# Nanobody substitutions at the interface with YedF

The target is the sulfurtransferase-like selenium metabolism protein YedF from Heliorestis.

Target sequence: MKKTETMTLPESYTVGSEESITSVETDLVLHKSTIYFLKSDSIGQGSEELGKVLIKSFFYTLAEADQVPGTIILLNRAVLLACEESPVLESLLALEERGTQILSCGTCLDYYKMKEKVVSGKVSNMYTLVELLNSATKVVSL

Starting nanobody, numbered sequentially along the chain: QVQLQESGGGLVQAGGSLRLSCAASGSLSSNYAMGWYRQAPGKQREFVAISFGSLTKVAGSVKGRFTISRDNAKNTVYLQMNSLEPEDTAVYYCNVMLYLENYWGQGTQVTVSA

Predicted structure:
């Protein structure tokens, strides 16, 4: 099997070339209708210790990616990720700066007594979160 | 390694103003978070303000009175504290978040007298 098309097809593309390439920040893509839906402050259902390492790695990698989601929804224990002292706070701030909307469940924050401790994103409610999930074109749940 | 140097603390009467500054040096990336936390005697450290790129966040308890700003060329963050109240008395710590690590300054005392 062979590839007949290449990016070296003139510039129309790669050309976008010196000028377009130098405005590379426009190549960093915000996928407005993509939602990342987090339900815990760890990833996976095995070791809790490993899951917490994985969530740090995941958000660090995502914040460095060329393509980022339009929305991150934080539910249940995941709301802690957006709060003071969170190990992923820098990564969430980086995503927010790139335009990602970070929404934390208000009821969940109340349960954990962390509503006044949110640093990244903002507090939302279940009605809004359901509306967003229903209108998303892609949902990645972790 | 990242080193942080705070300055600008002191004693001020209620209603007054202070400006804190914190300069970062060492192994810094092109983009990182800088901010301020504070700790009053016998209390847990609490968030005050943070700057990342074009984003600024300020704790609700000081919103409207405190403003954070940043000079990226000097790797320096400023906290303008207006309308100070005795409850603002604390040691203020500069914080840098870089590569998922937190770096802390030595702290500068702010004391607000009635």
């Amino acid at each position: 099997m062979k590839k007949t098309e290449t990016m070296t097809l003139p510039e129309s593309y790669t050309v976008g070339s010196e000028e377009s390439i130098t405005s590379v920040e426009t190549d960093l893509v915000l996928h407005k209708s993509t939602i990342y839906f987090l339900k815990s402050d760890s990833i996976g259902q095995g070791s809790e210790e490993l899951g917490k390492v994985l969530i740090k790695s995941f958000f660090y990698t995502l914040a460095e990616a060329d393509q980022v989601p339009g929305t991150i929804i934080l539910l249940n224990r995941a709301v802690l990720l957006a709060c003071e002292e969170s190990p992923v706070l820098e990564s969430l701030l980086a995503l927010e700066e790139r335009g990602t909307q970070i929404l934390s469940c208000g009821t969940c924050l109340d349960y954990y007594k962390m509503k006044e401790k949110v640093v990244s994103g903002k507090v939302s409610n279940m009605y809004t979160l359901v509306e967003l999930l229903n209108s998303a074109t892609k949902v990645v749940s972790l | 390694q990242v080193q942080l140097q705070e300055s600008g603390g002191g004693l001020v009467q209620a209603g007054g103003s202070l400006r804190l500054s914190c300069a970062a040096s060492g192994s810094l990336s092109s983009n990182y978070a800088m901010g301020w936390y504070r700790q009053a005697p016998g209390k847990q450290r609490e968030f005050v303000a943070i700057s990342f790129g074009s984003l600024t966040k300020v704790a609700g308890s000081v919103k409207g009175r405190f403003t954070i700003s940043r000079d990226n060329a000097k790797n320096t963050v400023y906290l303008q504290m207006n309308s100070l109240e005795p409850e603002d008395t604390a040691v203020y710590y500069c914080n840098v978040m870089l590569y998922l690590e937190n770096y802390w300054g030595q702290g500068t005392q702010v004391t607000v007298s009635a």

All structures and binding outcomes described here are computed predictions, not measurements.

## CDR1 and CDR2

The first mutant, p.Tyr32Asn, alters a CDR1 residue that only grazes target Glu90. Predicted engagement of the target persists essentially unchanged, so the starting design remains the parent, the best design so far. Asn32 is equally peripheral, suggesting that the ring contributes little, and binder Tyr99 gains contact with target Tyr60.

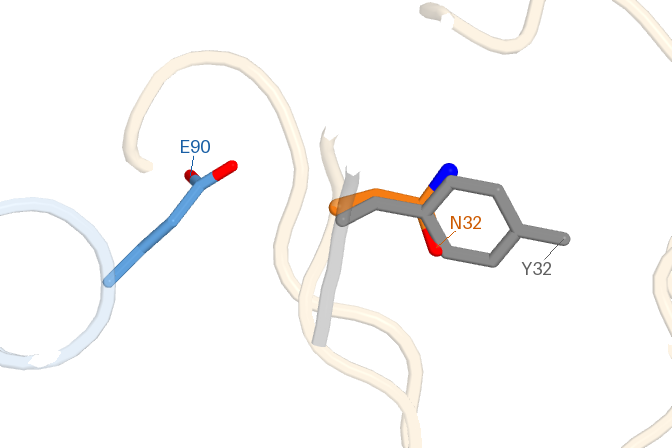
The p.Tyr32Asn site beside target Glu90, with the old side chain gray, the new one orange and target residues blue. These views use one predicted model apiece and draw its polar contacts as dashes; a bond that most other predictions lack is treated as absent in the text.

In CDR2, p.Leu55Tyr replaces a leucine resting against target Glu96 and Glu97. Set against the parent, the mutant is far inferior in predicted binding and is discarded. The model cannot place it reliably, perhaps because the ring is too bulky beside this helix.

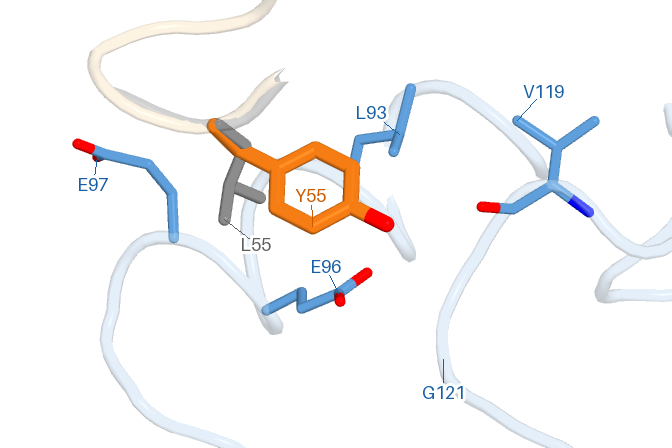
The p.Leu55Tyr mutant laid onto the parent's pose, near target Leu93, Glu96 and Glu97.

The substitution p.Leu55Val shortens that same side chain. This form is predicted to grip about as tightly, and the parent stays. Valine keeps both glutamate contacts, so a smaller nonpolar group seems sufficient. Binder Lys57 gains contact with target Leu93, while binder Leu100 loses its backbone hydrogen bond to target Glu90.

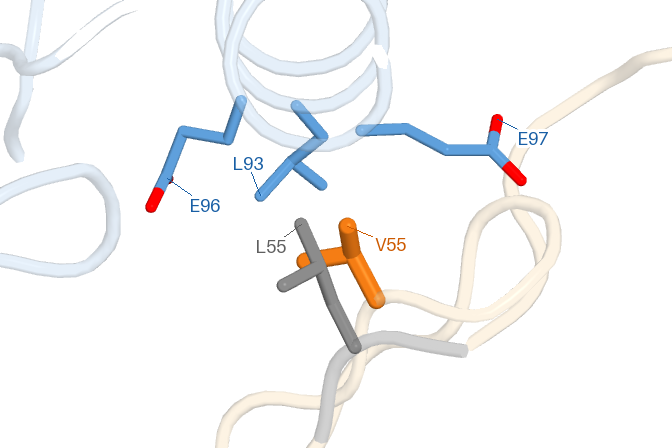
The p.Leu55Val site with target Leu93, Glu96 and Glu97.

With p.Phe52Tyr, a hydroxyl is added to the CDR2 ring lying across target Leu93, Ala94 and Glu97. According to the model, this likely enhances binding, and the mutant becomes the parent. Tyr52 keeps those contacts and reaches target Glu90, although binder Leu100 loses its backbone bond to that residue. Broader coverage of the helix may explain the gain.

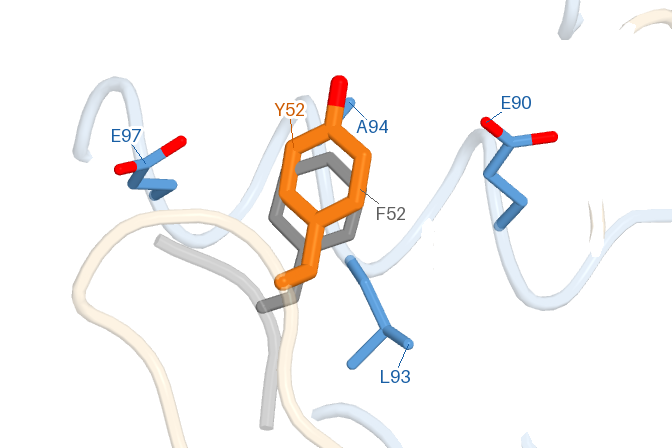
The p.Phe52Tyr site with target Glu90, Leu93, Ala94 and Glu97.

Next, p.Tyr52Leu exchanges the ring spanning this patch for an aliphatic group. Carrying it, the binder is expected to attach less firmly, and Tyr52 is retained. Leucine reaches target Glu90 and Ala94 but not Leu93 or Glu97, suggesting that the ring's length and flat face matter.

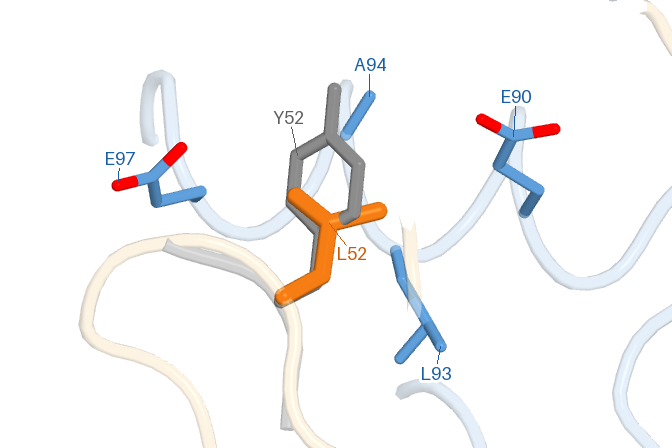
The p.Tyr52Leu site with target Glu90, Leu93, Ala94 and Glu97.

## Around CDR3 and the neighbouring loops

The mutant p.Asn31Asp/p.Leu98Trp changes a CDR1 and a CDR3 residue, both at the fringe of target Glu90. Predicted engagement wanes sharply, and the pair is dropped. Both new residues remain marginal, so contacts do not explain the loss. Repulsion between aspartate and glutamate, or tryptophan's bulk, could contribute.

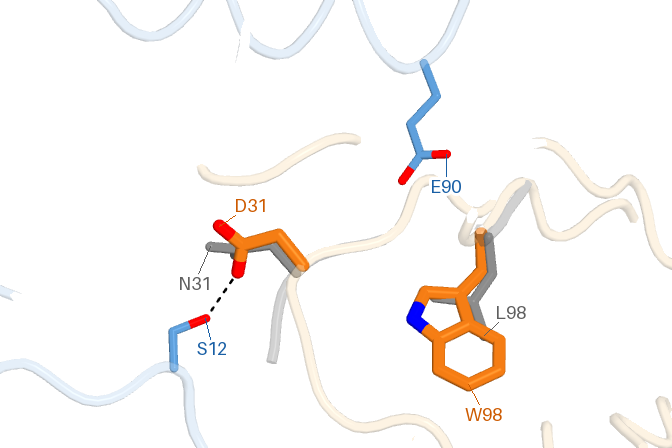
The p.Asn31Asp/p.Leu98Trp sites near target Ser12 and Glu90, with the parent laid onto the mutant's pose.

In p.Ile50Pro/p.Leu98Ile, the CDR2 isoleucine that meets target Leu93 changes along with the leucine skirting target Glu90. Compared with the parent, computed binding is far inferior, and neither substitution is kept. No dependable pose emerges. Proline might distort the strand leading into CDR2, but its effect is not isolated.

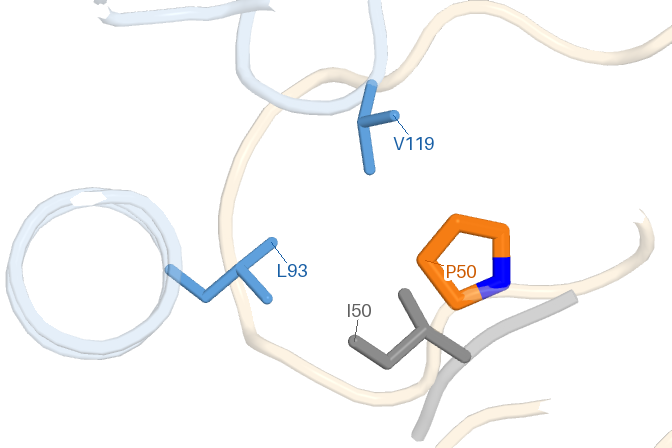
The p.Ile50Pro site near target Leu93 and Val119, with the mutant laid onto the parent's pose.

The single substitution p.Leu98Gln puts a polar residue at that slight contact with target Glu90. The modelled grip is about as tight, leaving the parent in place. Gln98 stays marginal, and binder Met97 loses contact with target Glu90. Position 98 apparently need not be hydrophobic.

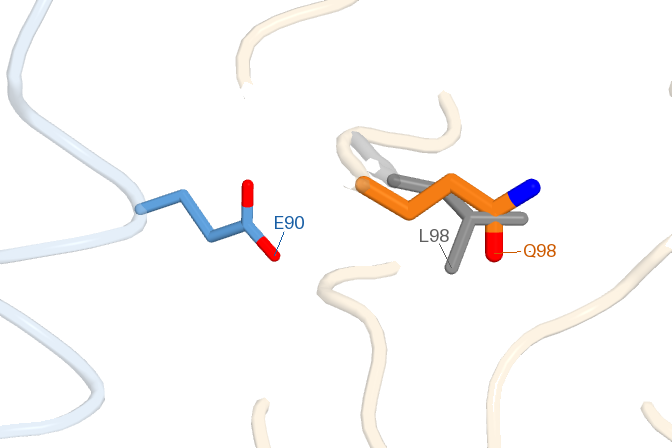
The p.Leu98Gln site beside target Glu90, with the parent laid onto the mutant's pose.

The mutant p.Gly53Tyr/p.Leu100Trp enlarges a CDR2 glycine that brushes target Glu97 and a CDR3 leucine that leans on target Tyr60. The model indicates that this likely diminishes binding greatly, and the parent stands. The pose becomes uncertain. Either ring could crowd the interface, and losing glycine could also strain CDR2.

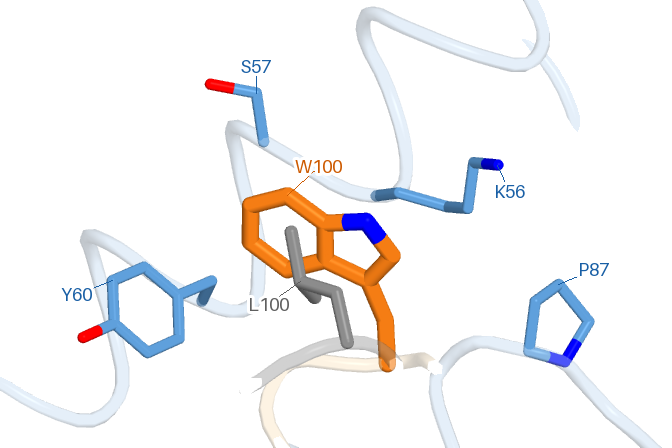
The p.Leu100Trp site with target Lys56, Ser57, Tyr60 and Pro87.

Further along CDR3, p.Asn102Ser changes a residue with no consistent target contact. With it, the binder is predicted to attach more firmly, and this mutant becomes the parent. Ser102 makes no stable contact either, so any benefit is presumably indirect, perhaps through loop shape.

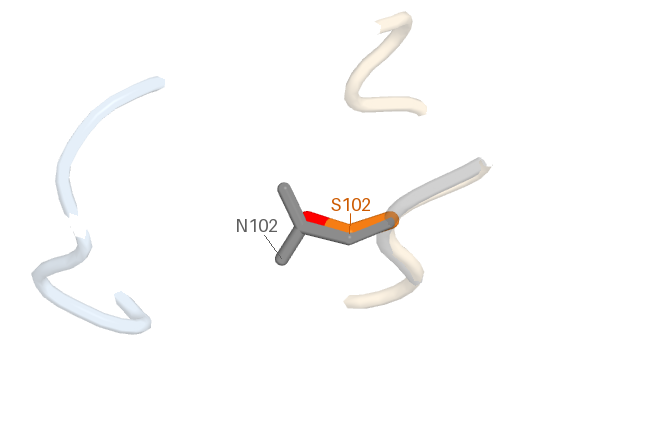
The p.Asn102Ser site, with no target residue close enough to be drawn.

## The CDR2 edge of the target helix

The substitution p.Leu55Asn introduces an amide where the current parent's leucine touches target Leu93 and Glu96. Predicted engagement falls steeply, and leucine stays. Asn55 forms hydrogen bonds to target Glu96 and the backbone of target Leu93, and binder Ala33 meets target Glu90. However, binder Tyr52 loses target Glu97, and binder Tyr99 loses its backbone bond to target Glu90. The new polar bonds seem a poor trade for nonpolar packing.

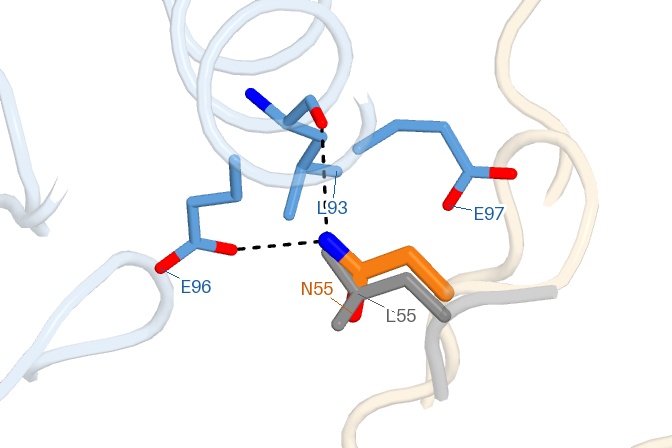
The p.Leu55Asn site with target Leu93, Glu96 and Glu97.

Next door, p.Ser54Thr alters a residue that hydrogen-bonds to target Glu97 through both backbone and side chain. Its predicted binding is practically indistinguishable from that of the parent, which is kept. Threonine preserves both bonds, probably because it also carries a hydroxyl, though binder Tyr99 loses its backbone bond to target Glu90.

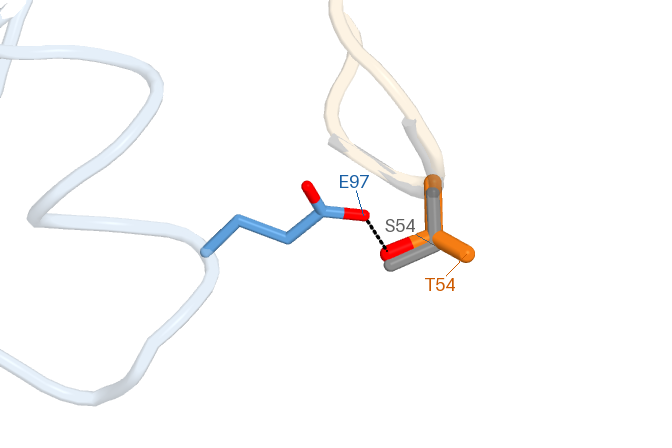
The p.Ser54Thr site with target Glu97.

In p.Leu55Tyr/p.Tyr99Phe, the leucine against target Leu93 and Glu96 changes together with a CDR3 tyrosine that touches target Tyr60 and bonds through its backbone to target Glu90. This form is predicted to grip far less tightly and is set aside. Its placement is unreliable, as with p.Leu55Tyr alone, so Tyr55 may suffice to explain the loss.

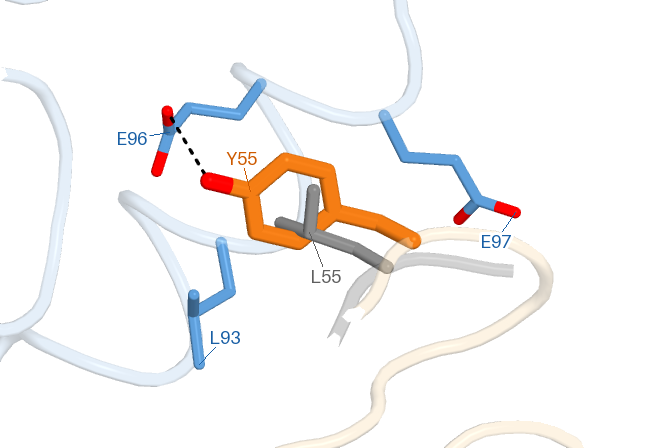
The p.Leu55Tyr site in the double mutant, with target Leu93, Glu96 and Glu97.

## The surface around target Leu89 and Glu90

The mutant p.Leu98Phe replaces a residue whose backbone, in this parent, hydrogen-bonds to target Glu90. By the model's account it likely has little effect on binding, and the parent is unchanged. Phe98 merely brushes that glutamate, suggesting that the bond is dispensable and that there is room for a phenyl ring.

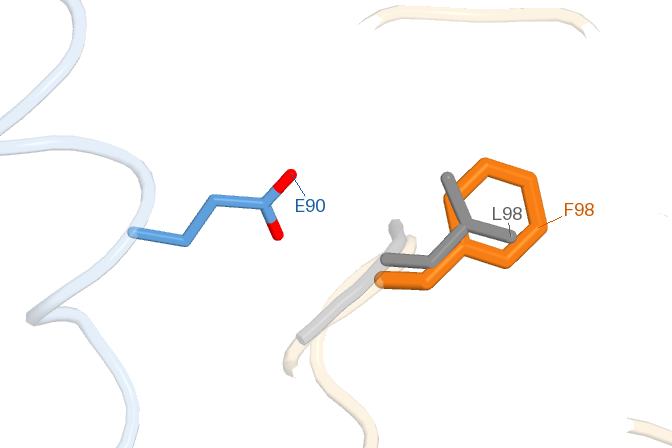
The p.Leu98Phe site beside target Glu90.

With p.Met97Tyr, a ring replaces the flexible CDR3 side chain that contacts target Leu89. The binder is expected to attach much less firmly, and the substitution is rejected. Tyr97 meets target Glu90 instead of Leu89, and binder Tyr99 loses its backbone bond to target Glu90. The rigid ring probably cannot settle against the leucine.

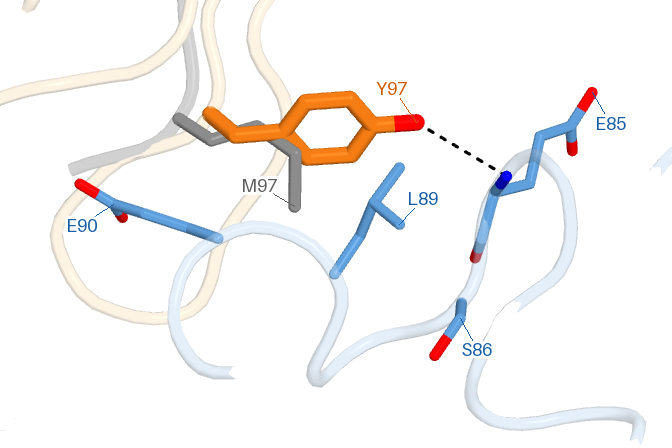
The p.Met97Tyr site with target Glu85, Ser86, Leu89 and Glu90.

The pair p.Ile50Tyr/p.Leu100Arg changes the binder residues touching target Leu93 and target Lys56 and Tyr60, respectively. Predicted engagement wanes, and the parent remains. Tyr50 contacts target Val119 instead, while Arg100 keeps only target Tyr60. Binder Tyr52 and Tyr99 also lose their links to target Glu90. Lost hydrophobic contact or repulsion from target Lys56 could be responsible, but the two substitutions cannot be separated.

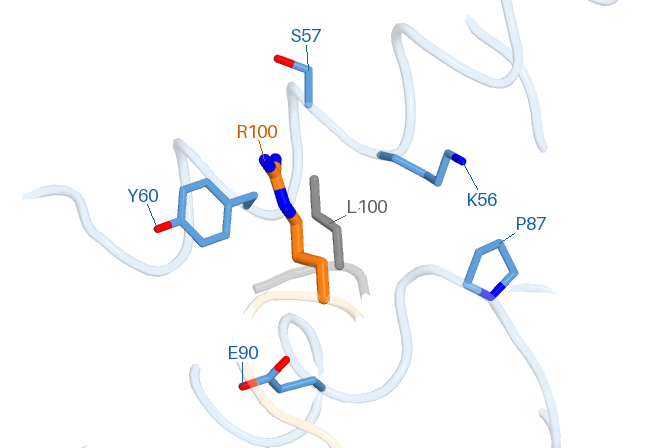
The p.Leu100Arg site with target Lys56, Ser57, Tyr60, Pro87 and Glu90.

In p.Met97Leu/p.Tyr99Gly, the methionine on target Leu89 changes along with the tyrosine that contacts target Tyr60 and Glu90. Set against the parent, this mutant shows superior predicted binding and takes its place. Leu97 lies against both target Leu89 and Glu90, while Gly99 hardly reaches the tyrosine's former partners. A closer fit at 97 or a freer loop at 99 may help, but neither can be credited alone.

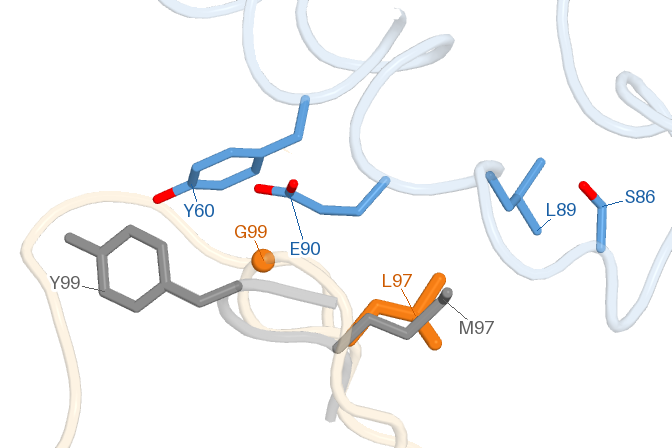
The p.Met97Leu/p.Tyr99Gly sites with target Tyr60, Ser86, Leu89 and Glu90.

The substitution p.Leu97Ile moves the branch point of the side chain now touching target Leu89 and Glu90. This form is predicted to grip far less tightly, so Leu97 stays. Like tyrosine, isoleucine contacts target Glu90 but misses Leu89, suggesting that shape matters here as well as hydrophobicity.

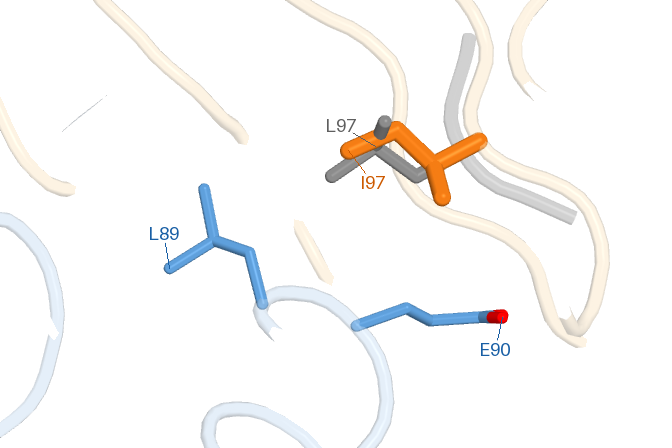
The p.Leu97Ile site with target Leu89 and Glu90.

## The resulting interface

The best design overall carries p.Phe52Tyr/p.Met97Leu/p.Tyr99Gly/p.Asn102Ser. Its predicted binding is far better than that of the starting nanobody, and its interface is modelled with confidence.

Final sequence: QVQLQESGGGLVQAGGSLRLSCAASGSLSSNYAMGWYRQAPGKQREFVAISYGSLTKVAGSVKGRFTISRDNAKNTVYLQMNSLEPEDTAVYYCNVLLGLESYWGQGTQVTVSA

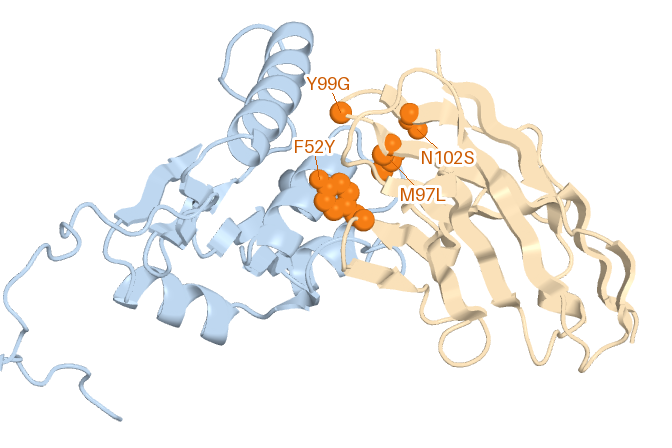
The final complex, with the target pale blue, the binder pale orange and side chains that differ from the start shown as orange spheres.

The predictions favor a binder that covers the target helix from Leu89 to Glu97 with closely fitted side chains. Binder position 52 prefers an aromatic ring, with tyrosine the best tried, and position 55 a modest aliphatic group such as leucine or valine. Position 97 needs to reach target Leu89, as leucine and methionine do. Serine or threonine at 54 supplies hydrogen bonds to target Glu97. Binder Ile50 on target Leu93 and binder Leu100 on target Lys56 and Tyr60 seem worth keeping, although both were changed only in pairs.

Several contacts in the final model are untested. Binder Arg45 and Lys57 form salt bridges with target Glu85 and Glu96, respectively. Framework Tyr37 lies against target Glu84 and Glu85, and framework Phe47 against target Glu84 and Val119.

Binder positions 32 and 98 tolerate the single substitutions tried, while the predictions favor serine at 102 and glycine at 99 alongside Leu97. They argue against leucine at 52, tyrosine or asparagine at 55, and tyrosine or isoleucine at 97. Despite the many glutamates on this surface, they also caution against trading fitted nonpolar contacts for extra hydrogen bonds.